# Reading the interface of a minibinder for an Hpt domain

A methionine, with its flexible, water-avoiding side chain, marked the site in this study. It belonged to the target, an Hpt domain-containing protein from Pseudarthrobacter, and lay in a mostly helical surface of nonpolar and charged residues. All structures and effects on binding here were computed, so they are presumably reasonable guesses but not measurements.

Target sequence: MMPGNYEKGPVLVNPAVLERLREELDDDYTIWPVFVRNFISLLPTRLEKLRLTLTTGDLRGTLDAARSIRISGQMLGAERLADLALNLERSLREDPAQADPARILPQLATHFLNPMRACALQTEFRLHQHLQHGRDAQLGISGKRIEGGA

Starting binder, 94 residues: MSLRSIFIRIYFYAELFANGRMDEEQREQALRFLRENSAPSYARAYKEYSPKMDRDDRKWLVRNYIDFLRYQREFNPAVVDDALEEFEEIERSL

Predicted structure:
């Protein structure tokens, strides 16, 4: 193990990025939750496409699935999941995967799928917490006082 | 509305259609937005408004819009090819 850096990979969810997304949607609480919930709801489908394409050696399909996870994760601040997807994209661009996807992609599946599934579950739970906090703040603003001021 | 905000909405509305998780009101809103922000329209907006963007934001946007267009090309190559070629050239100059 190389000494020197105690910080480990990206954060699970970067709240500053998630808040920037909310601000860019004009602070419209009816749109922002839809985008976040859609991200969560698509994760199982994207991970299943990733599993299927990796296990069948479908290089193009795997790149597409990995890109979709990385892009959407970066937009919402799901940085750990996006980094895992980026690392998979990098592995797919290397010579072994290009030369022999039918053999290499199933091997990549054994290295990437369980960590990505675990990260996706953690990400989903964290994003649901942000959705609940956003809903509570919205209701408090429109509903006057929250019980006892805290 | 910023170029980044427009792209984020393009991406999510396109994903919502692929997923089929819209009620009728959301669907009509999304279709209107996607028609107004087609690949040719977005490319024109980029040319007009990107000089006002910070360089790092431009790099992020261009990289990710290219990745989005490559994904869309799988379904409609003729619609996105001109924009994709243009943005790939823009990326090389950043």
């Amino acid at each position: 193990m190389m000494p020197g850096n105690y910080e480990k990979g990206p954060v699970l969810v970067n709240p500053a990025v998630l808040e920037r997304l909310r601000e860019e949607l004009d602070d419209d609480y009816t749109i922002w939750p839809v985008f976040v919930r859609n991200f969560i709801s698509l994760l199982p489908t994207r991970l299943e496409k990733l599993r299927l394409t990796l296990t069948t050696g479908d290089l193009r399909g795997t790149l597409d699935a990995a890109r979709s996870i990385r892009i959407s994760g970066q937009m919402l601040g799901a940085e750990r999941l996006a980094d895992l997807a980026l690392n998979l994209e990098r592995s797919l661009r290397e010579d072994p995967a290009q030369a022999d996807p039918a053999r290499i992609l199933p091997q990549l599946a054994t290295h990437f799928l369980n960590p990505m599934r675990a990260c996706a579950l953690q990400t989903e739970f964290r994003l649901h917490q942000h959705l609940q906090h956003g809903r509570d703040a919205q209701l408090g603003i429109s509903g006057k006082r929250i019980e006892g001021g805290a | 509305m910023s170029l980044r905000s427009i792209f984020i909405r393009i991406y999510f509305y396109a994903e919502l259609f692929a997923n089929g998780r819209m009620d009728e009101e959301q669907r009509e809103q999304a279709l209107r937005f996607l028609r107004e922000n087609s690949a040719p329209s977005y490319a024109r907006a980029y040319k007009e408004y990107s000089p006002k963007m910070d360089r790092d934001d431009r790099k992020w946007l261009v990289r990710n819009y290219i990745d989005f267009l490559r994904y869309q090309r799988e379904f409609n190559p003729a619609v996105v090819d001109d924009a994709l070629e243009e943005f790939e050239e823009i990326e090389r100059s950043l």

In the starting binder's first helix, Phe7, Ile8, Tyr11 and Phe12 gathered around target Met75, while Glu15 formed a salt bridge with target Arg46. The fourth helix added further contacts. Each variant was compared with the baseline, the best design up to that point.

## 1. Phe7 to Ile and Glu15 to Gln

These swaps left predicted affinity about the same, and neither was kept. In the binder's first helix, Ile7 lost the ring's contact with target Met75. Neutral Gln15 gave up the bridge to target Arg46 and lay against target Ile71 and Ser72. The binder shifted, and its new contacts may have offset the losses.

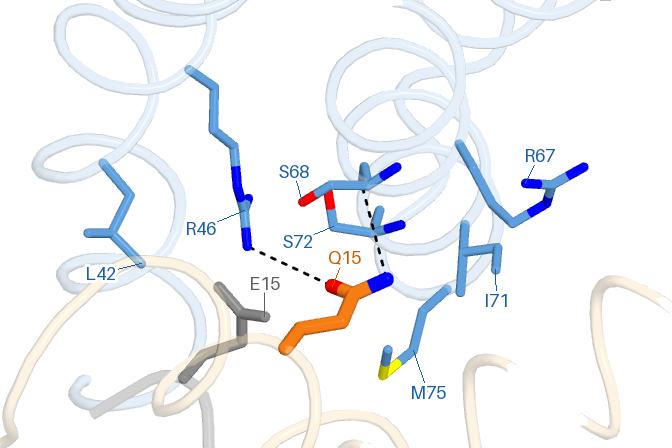
Binder Glu15 to Gln near target Arg46, Ile71 and Ser72, with the old side chain gray, the new one orange and target residues blue. Throughout, dashed lines are the polar contacts of just the one model drawn; the discussion ignores those that don't recur across predictions.

## 2. Phe7 to Ala and Arg9 to Lys

This pair was predicted to impair binding and was dropped. Binder Ala7 no longer reached target Met75. Binder Lys9 touched target Leu25, Ile31 and Phe35, but lacked arginine's salt bridge to target Asp26 and its hydrogen bond to the Leu25 backbone. Either loss could have mattered.

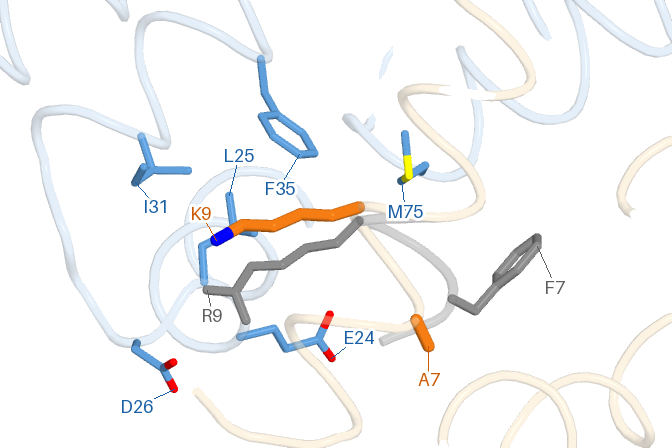
Binder Arg9 to Lys and Phe7 to Ala, with target Leu25, Asp26, Phe35 and Met75.

## 3. Glu15 to Lys and Glu74 to Asp

Predicted affinity fell sharply, and the baseline stood. The variant could not be placed reliably on the target. Reversing the charge at binder position 15 plausibly turned attraction to target Arg46 into repulsion, although the swap at position 74, in the fourth helix near target Asp64, may have contributed.

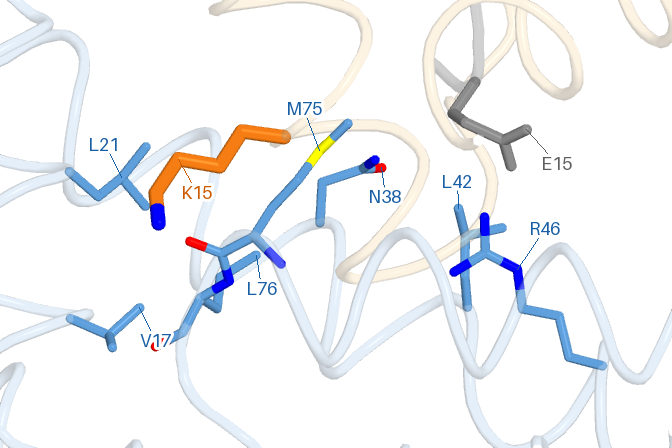
Binder Glu15 to Lys, laid onto the baseline pose near target Leu42 and Arg46.

## 4. Phe12 to Lys and Tyr13 to Ile

The two swaps were predicted to destabilize the complex severely and were discarded. No dependable arrangement emerged. Binder Phe12 had rested on target Phe35, Met75 and Leu76, nonpolar neighbors that would probably accommodate a charge poorly. Binder Tyr13 had only grazed target Phe35.

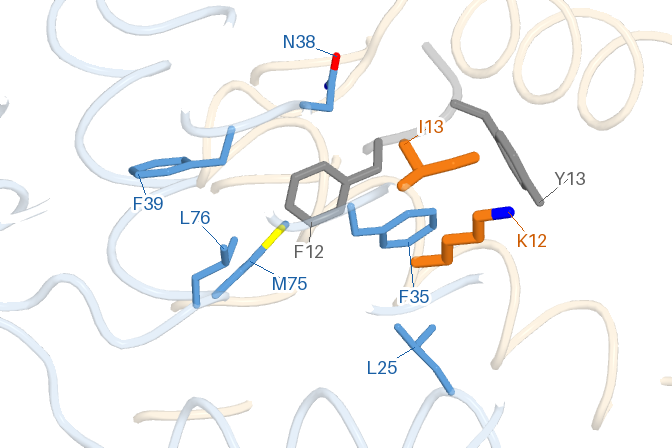
Binder Phe12 to Lys and Tyr13 to Ile, laid onto the baseline pose by target Phe35, Met75 and Leu76.

## 5. Arg4 to Met and Glu15 to Ile

Predicted affinity was lower, so the baseline was retained. Binder Met4 removed a positive charge beside target Arg20 and still touched target Glu24. Binder Ile15, however, lost the bridge to target Arg46 and, unlike the earlier glutamine, found no lasting partner. That may have outweighed any relief from repulsion.

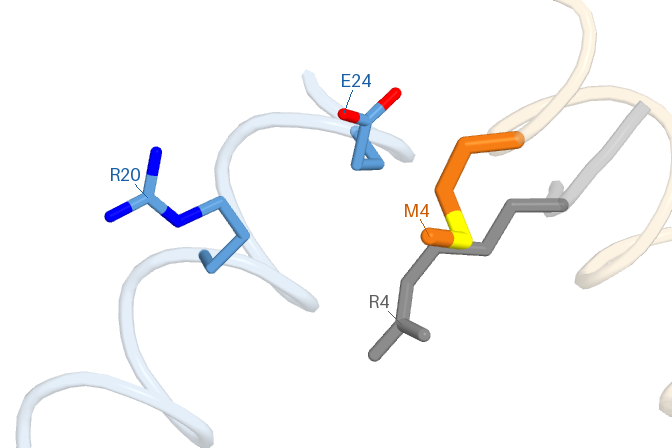
Binder Arg4 to Met beside target Arg20 and Glu24.

## 6. Ile8 to Asn and Tyr13 to Phe

This variant was predicted to impair binding and was set aside. Binder Asn8 gained a hydrogen bond to target Glu24 but lost isoleucine's contact with target Phe35, and binder Phe13 made no steady contact. As the pose moved, binder Phe7 and Phe12 both left target Met75. The hydrogen bond seemingly did not repay the lost nonpolar packing.

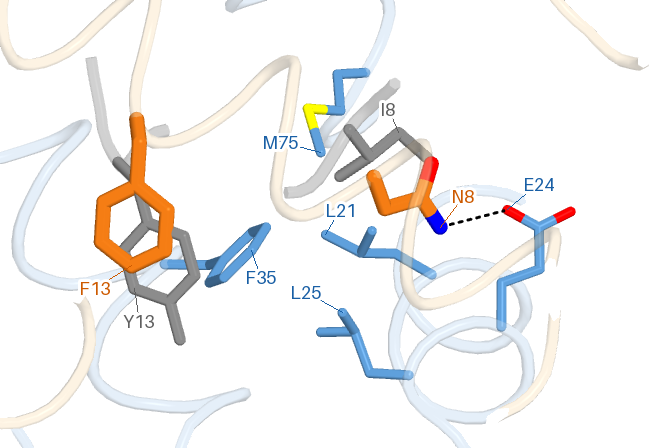
Binder Ile8 to Asn and Tyr13 to Phe, with target Leu21, Glu24, Phe35 and Met75.

## 7. Phe68 to Val and Arg70 to Glu

The swaps were predicted to destabilize the complex, and neither was carried forward. The variant's placement was uncertain. In the binder's fourth helix, Phe68 had only brushed target Ile71 and Arg70 had no regular partner, so the contacts did not explain the result.

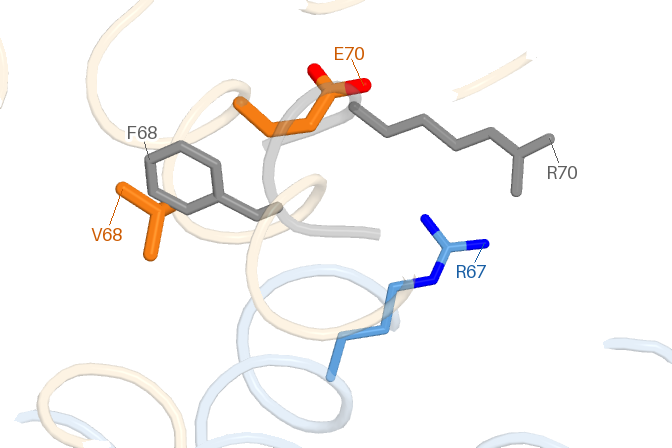
Binder Phe68 to Val and Arg70 to Glu, laid onto the baseline pose near target Arg67.

## 8. Phe7 to Trp and Phe12 to Ala

Together these were predicted to improve binding, and the variant became the baseline. Binder Trp7 stayed against target Met75. Binder Ala12 kept target Phe35 and touched Leu25 instead of Met75 and Leu76. Binder Tyr11 and Tyr13 now reached target Phe35 and Ile31, respectively. Removing a bulky ring may have let the helix settle better, though neither swap was tested alone.

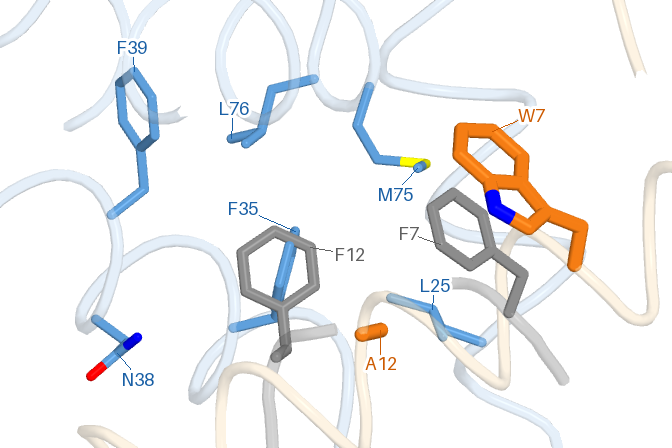
Binder Phe12 to Ala and Phe7 to Trp, with target Leu25, Phe35, Met75 and Leu76.

## 9. Arg9 to Lys and Ala12 to Val

Predicted affinity was higher, and both swaps entered the baseline. Binder Lys9 traded hydrogen bonds to the backbone of target Glu24 and Leu25 for a salt bridge with target Asp26. Binder Val12 met the same target residues as alanine, Leu25 and Phe35, perhaps filling the space more fully. Lysine had also appeared in variant 2, so its value may have depended on the accompanying residues.

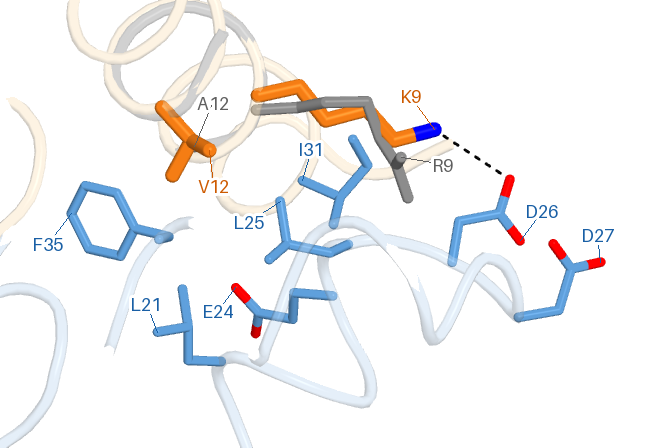
Binder Arg9 to Lys and Ala12 to Val beside target Leu25, Asp26 and Phe35.

## 10. Ile6 to Leu and Asn19 to Asp

This combination was predicted to impair binding and was not kept. Binder position 6 had no steady target contact with either side chain. Binder Asp19 hydrogen-bonded to target Asn38 and pressed against Leu42, both of which asparagine had only skimmed. Stripping water from a charged group beside leucine may have cost more than the bond returned.

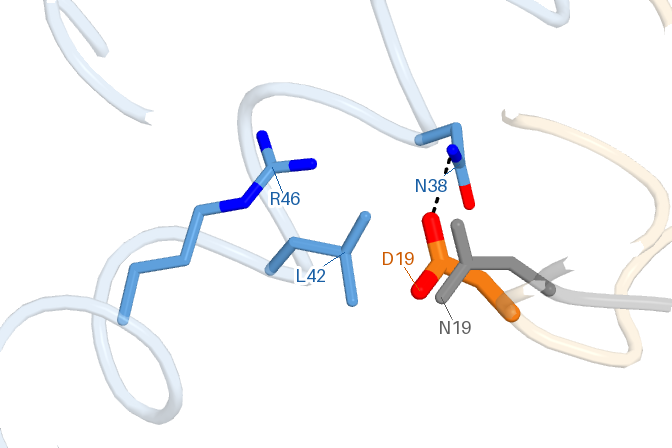
Binder Asn19 to Asp near target Asn38, Leu42 and Arg46.

## 11. Glu25 to Arg and Gln29 to Asn

Predicted affinity was lower with these swaps, and both were rejected. Neither original residue, in the binder's second helix, had held a steady target contact. Binder Arg25 now grazed target Tyr29, and Asn29 touched target Asp28. The pose shifted, and binder Asp67 lost its bridge to target Arg70 while binder Asp54 gained one to target Arg67. These exchanges offered no clear explanation.

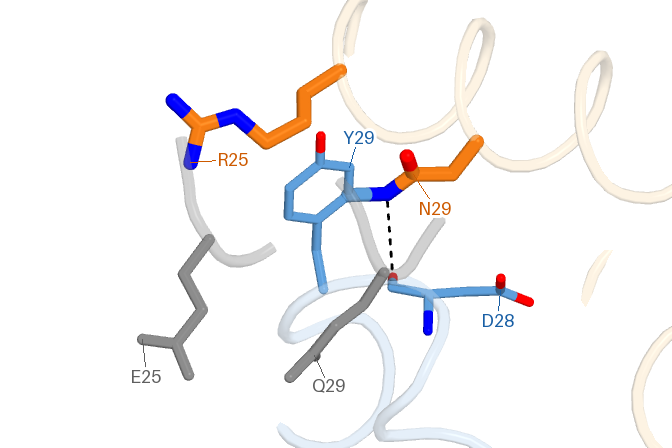
Binder Gln29 to Asn and Glu25 to Arg near target Asp28 and Tyr29, with the old binder laid onto the new pose.

## 12. Leu16 to Lys and Glu74 to Gln

The pair was predicted to impair binding greatly and was abandoned. The binder had no well-defined position. Its Leu16 had nestled against target Val34, Phe35 and Asn38, a largely nonpolar spot likely to disfavor lysine. Binder Gln74 removed a like charge near target Asp64, but this position had also changed in variant 3, so it could not be assumed harmless.

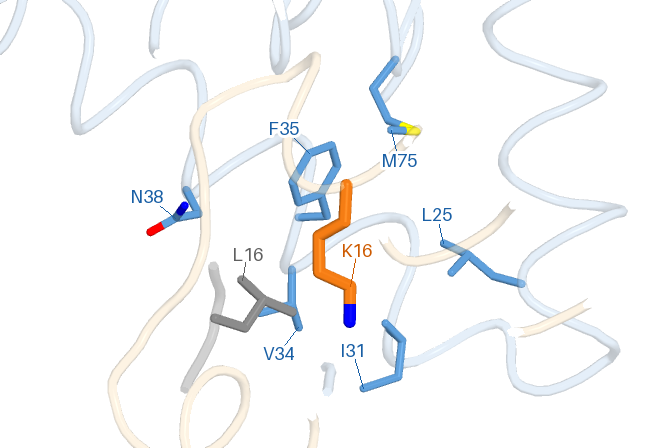
Binder Leu16 to Lys, laid onto the baseline pose by target Val34, Phe35 and Asn38.

## 13. Trp7 to Phe and Tyr71 to Glu

These swaps were predicted to stabilize the complex and were carried into a new baseline. The restored binder Phe7 covered target Met75, as tryptophan had. In the binder's fourth helix, Glu71 formed a hydrogen bond to target Ser68, whereas tyrosine had by then lacked a steady partner. That bond was a plausible, though unisolated, source of the gain.

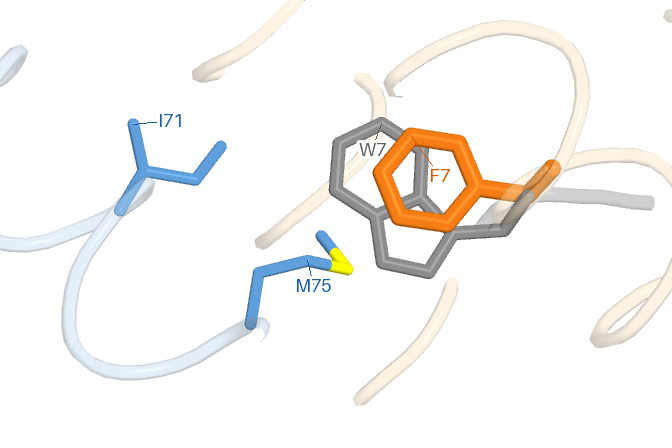
Binder Trp7 to Phe beside target Ile71 and Met75.

## 14. Ile8 to Val and Asp82 to Pro

Predicted affinity was essentially unchanged, and the baseline remained. Binder Val8 preserved the contact with target Met75, suggesting that a slightly smaller nonpolar group sufficed. Position 82, in the binder's fifth helix, made no steady target contact before or after.

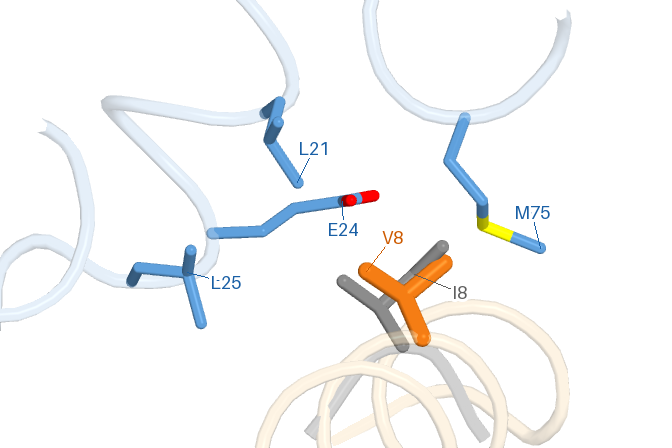
Binder Ile8 to Val among target Leu21, Glu24, Leu25 and Met75.

## 15. Asn19 to Tyr and Asn64 to Tyr

The two tyrosines were predicted to destabilize the complex markedly, and neither was kept. Binder Tyr19 touched target Leu42 as asparagine had, while binder Tyr64 lost faint contacts with target Ile71 and Gln74. Binder Asp67 lost its hold on target Arg67 and Arg70, although new salt bridges formed elsewhere. The bulky rings may have disturbed the fit, but the contacts did not account for so large a drop.

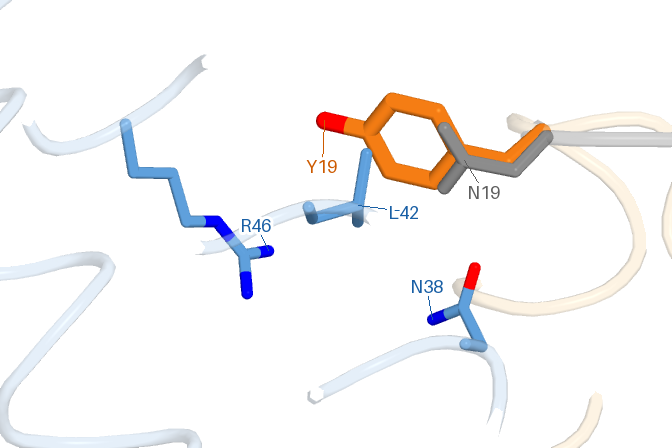
Binder Asn19 to Tyr near target Asn38, Leu42 and Arg46.

## The resulting design

Variant 13 was the best overall, with a confidently modelled interface and much higher predicted affinity than the start. Its net swaps were Arg9 to Lys, Phe12 to Val and Tyr71 to Glu.

Final binder: MSLRSIFIKIYVYAELFANGRMDEEQREQALRFLRENSAPSYARAYKEYSPKMDRDDRKWLVRNYIDFLREQREFNPAVVDDALEEFEEIERSL

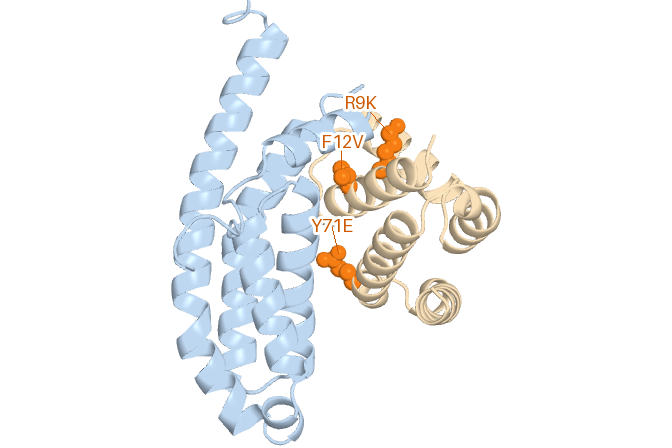
The final complex, with the target pale blue, the binder pale orange and side chains that differ from the start as orange spheres.

## What this target wanted

The predictions favored nonpolar packing along the binder's first helix: an aromatic ring at position 7 and isoleucine or valine at 8 against target Met75, a compact side chain at 12 against target Leu25 and Phe35, and leucine at 16 against target Ile31, Val34 and Phe35. Binder Tyr11, never varied, spanned target Phe35, Ile71 and Met75.

Around this core, the favored design paired binder Glu15 with target Arg46, binder Asp67 with target Arg70, and binder Glu71 with target Ser68. Glutamine at binder position 15 appeared tolerable, and binder Lys9 ended up resting on target Leu25.

The predictions argued against lysine at binder positions 12, 15 or 16, asparagine at 8, and aspartate or tyrosine at 19. Because swaps always came in pairs, each of these preferences remained an inference.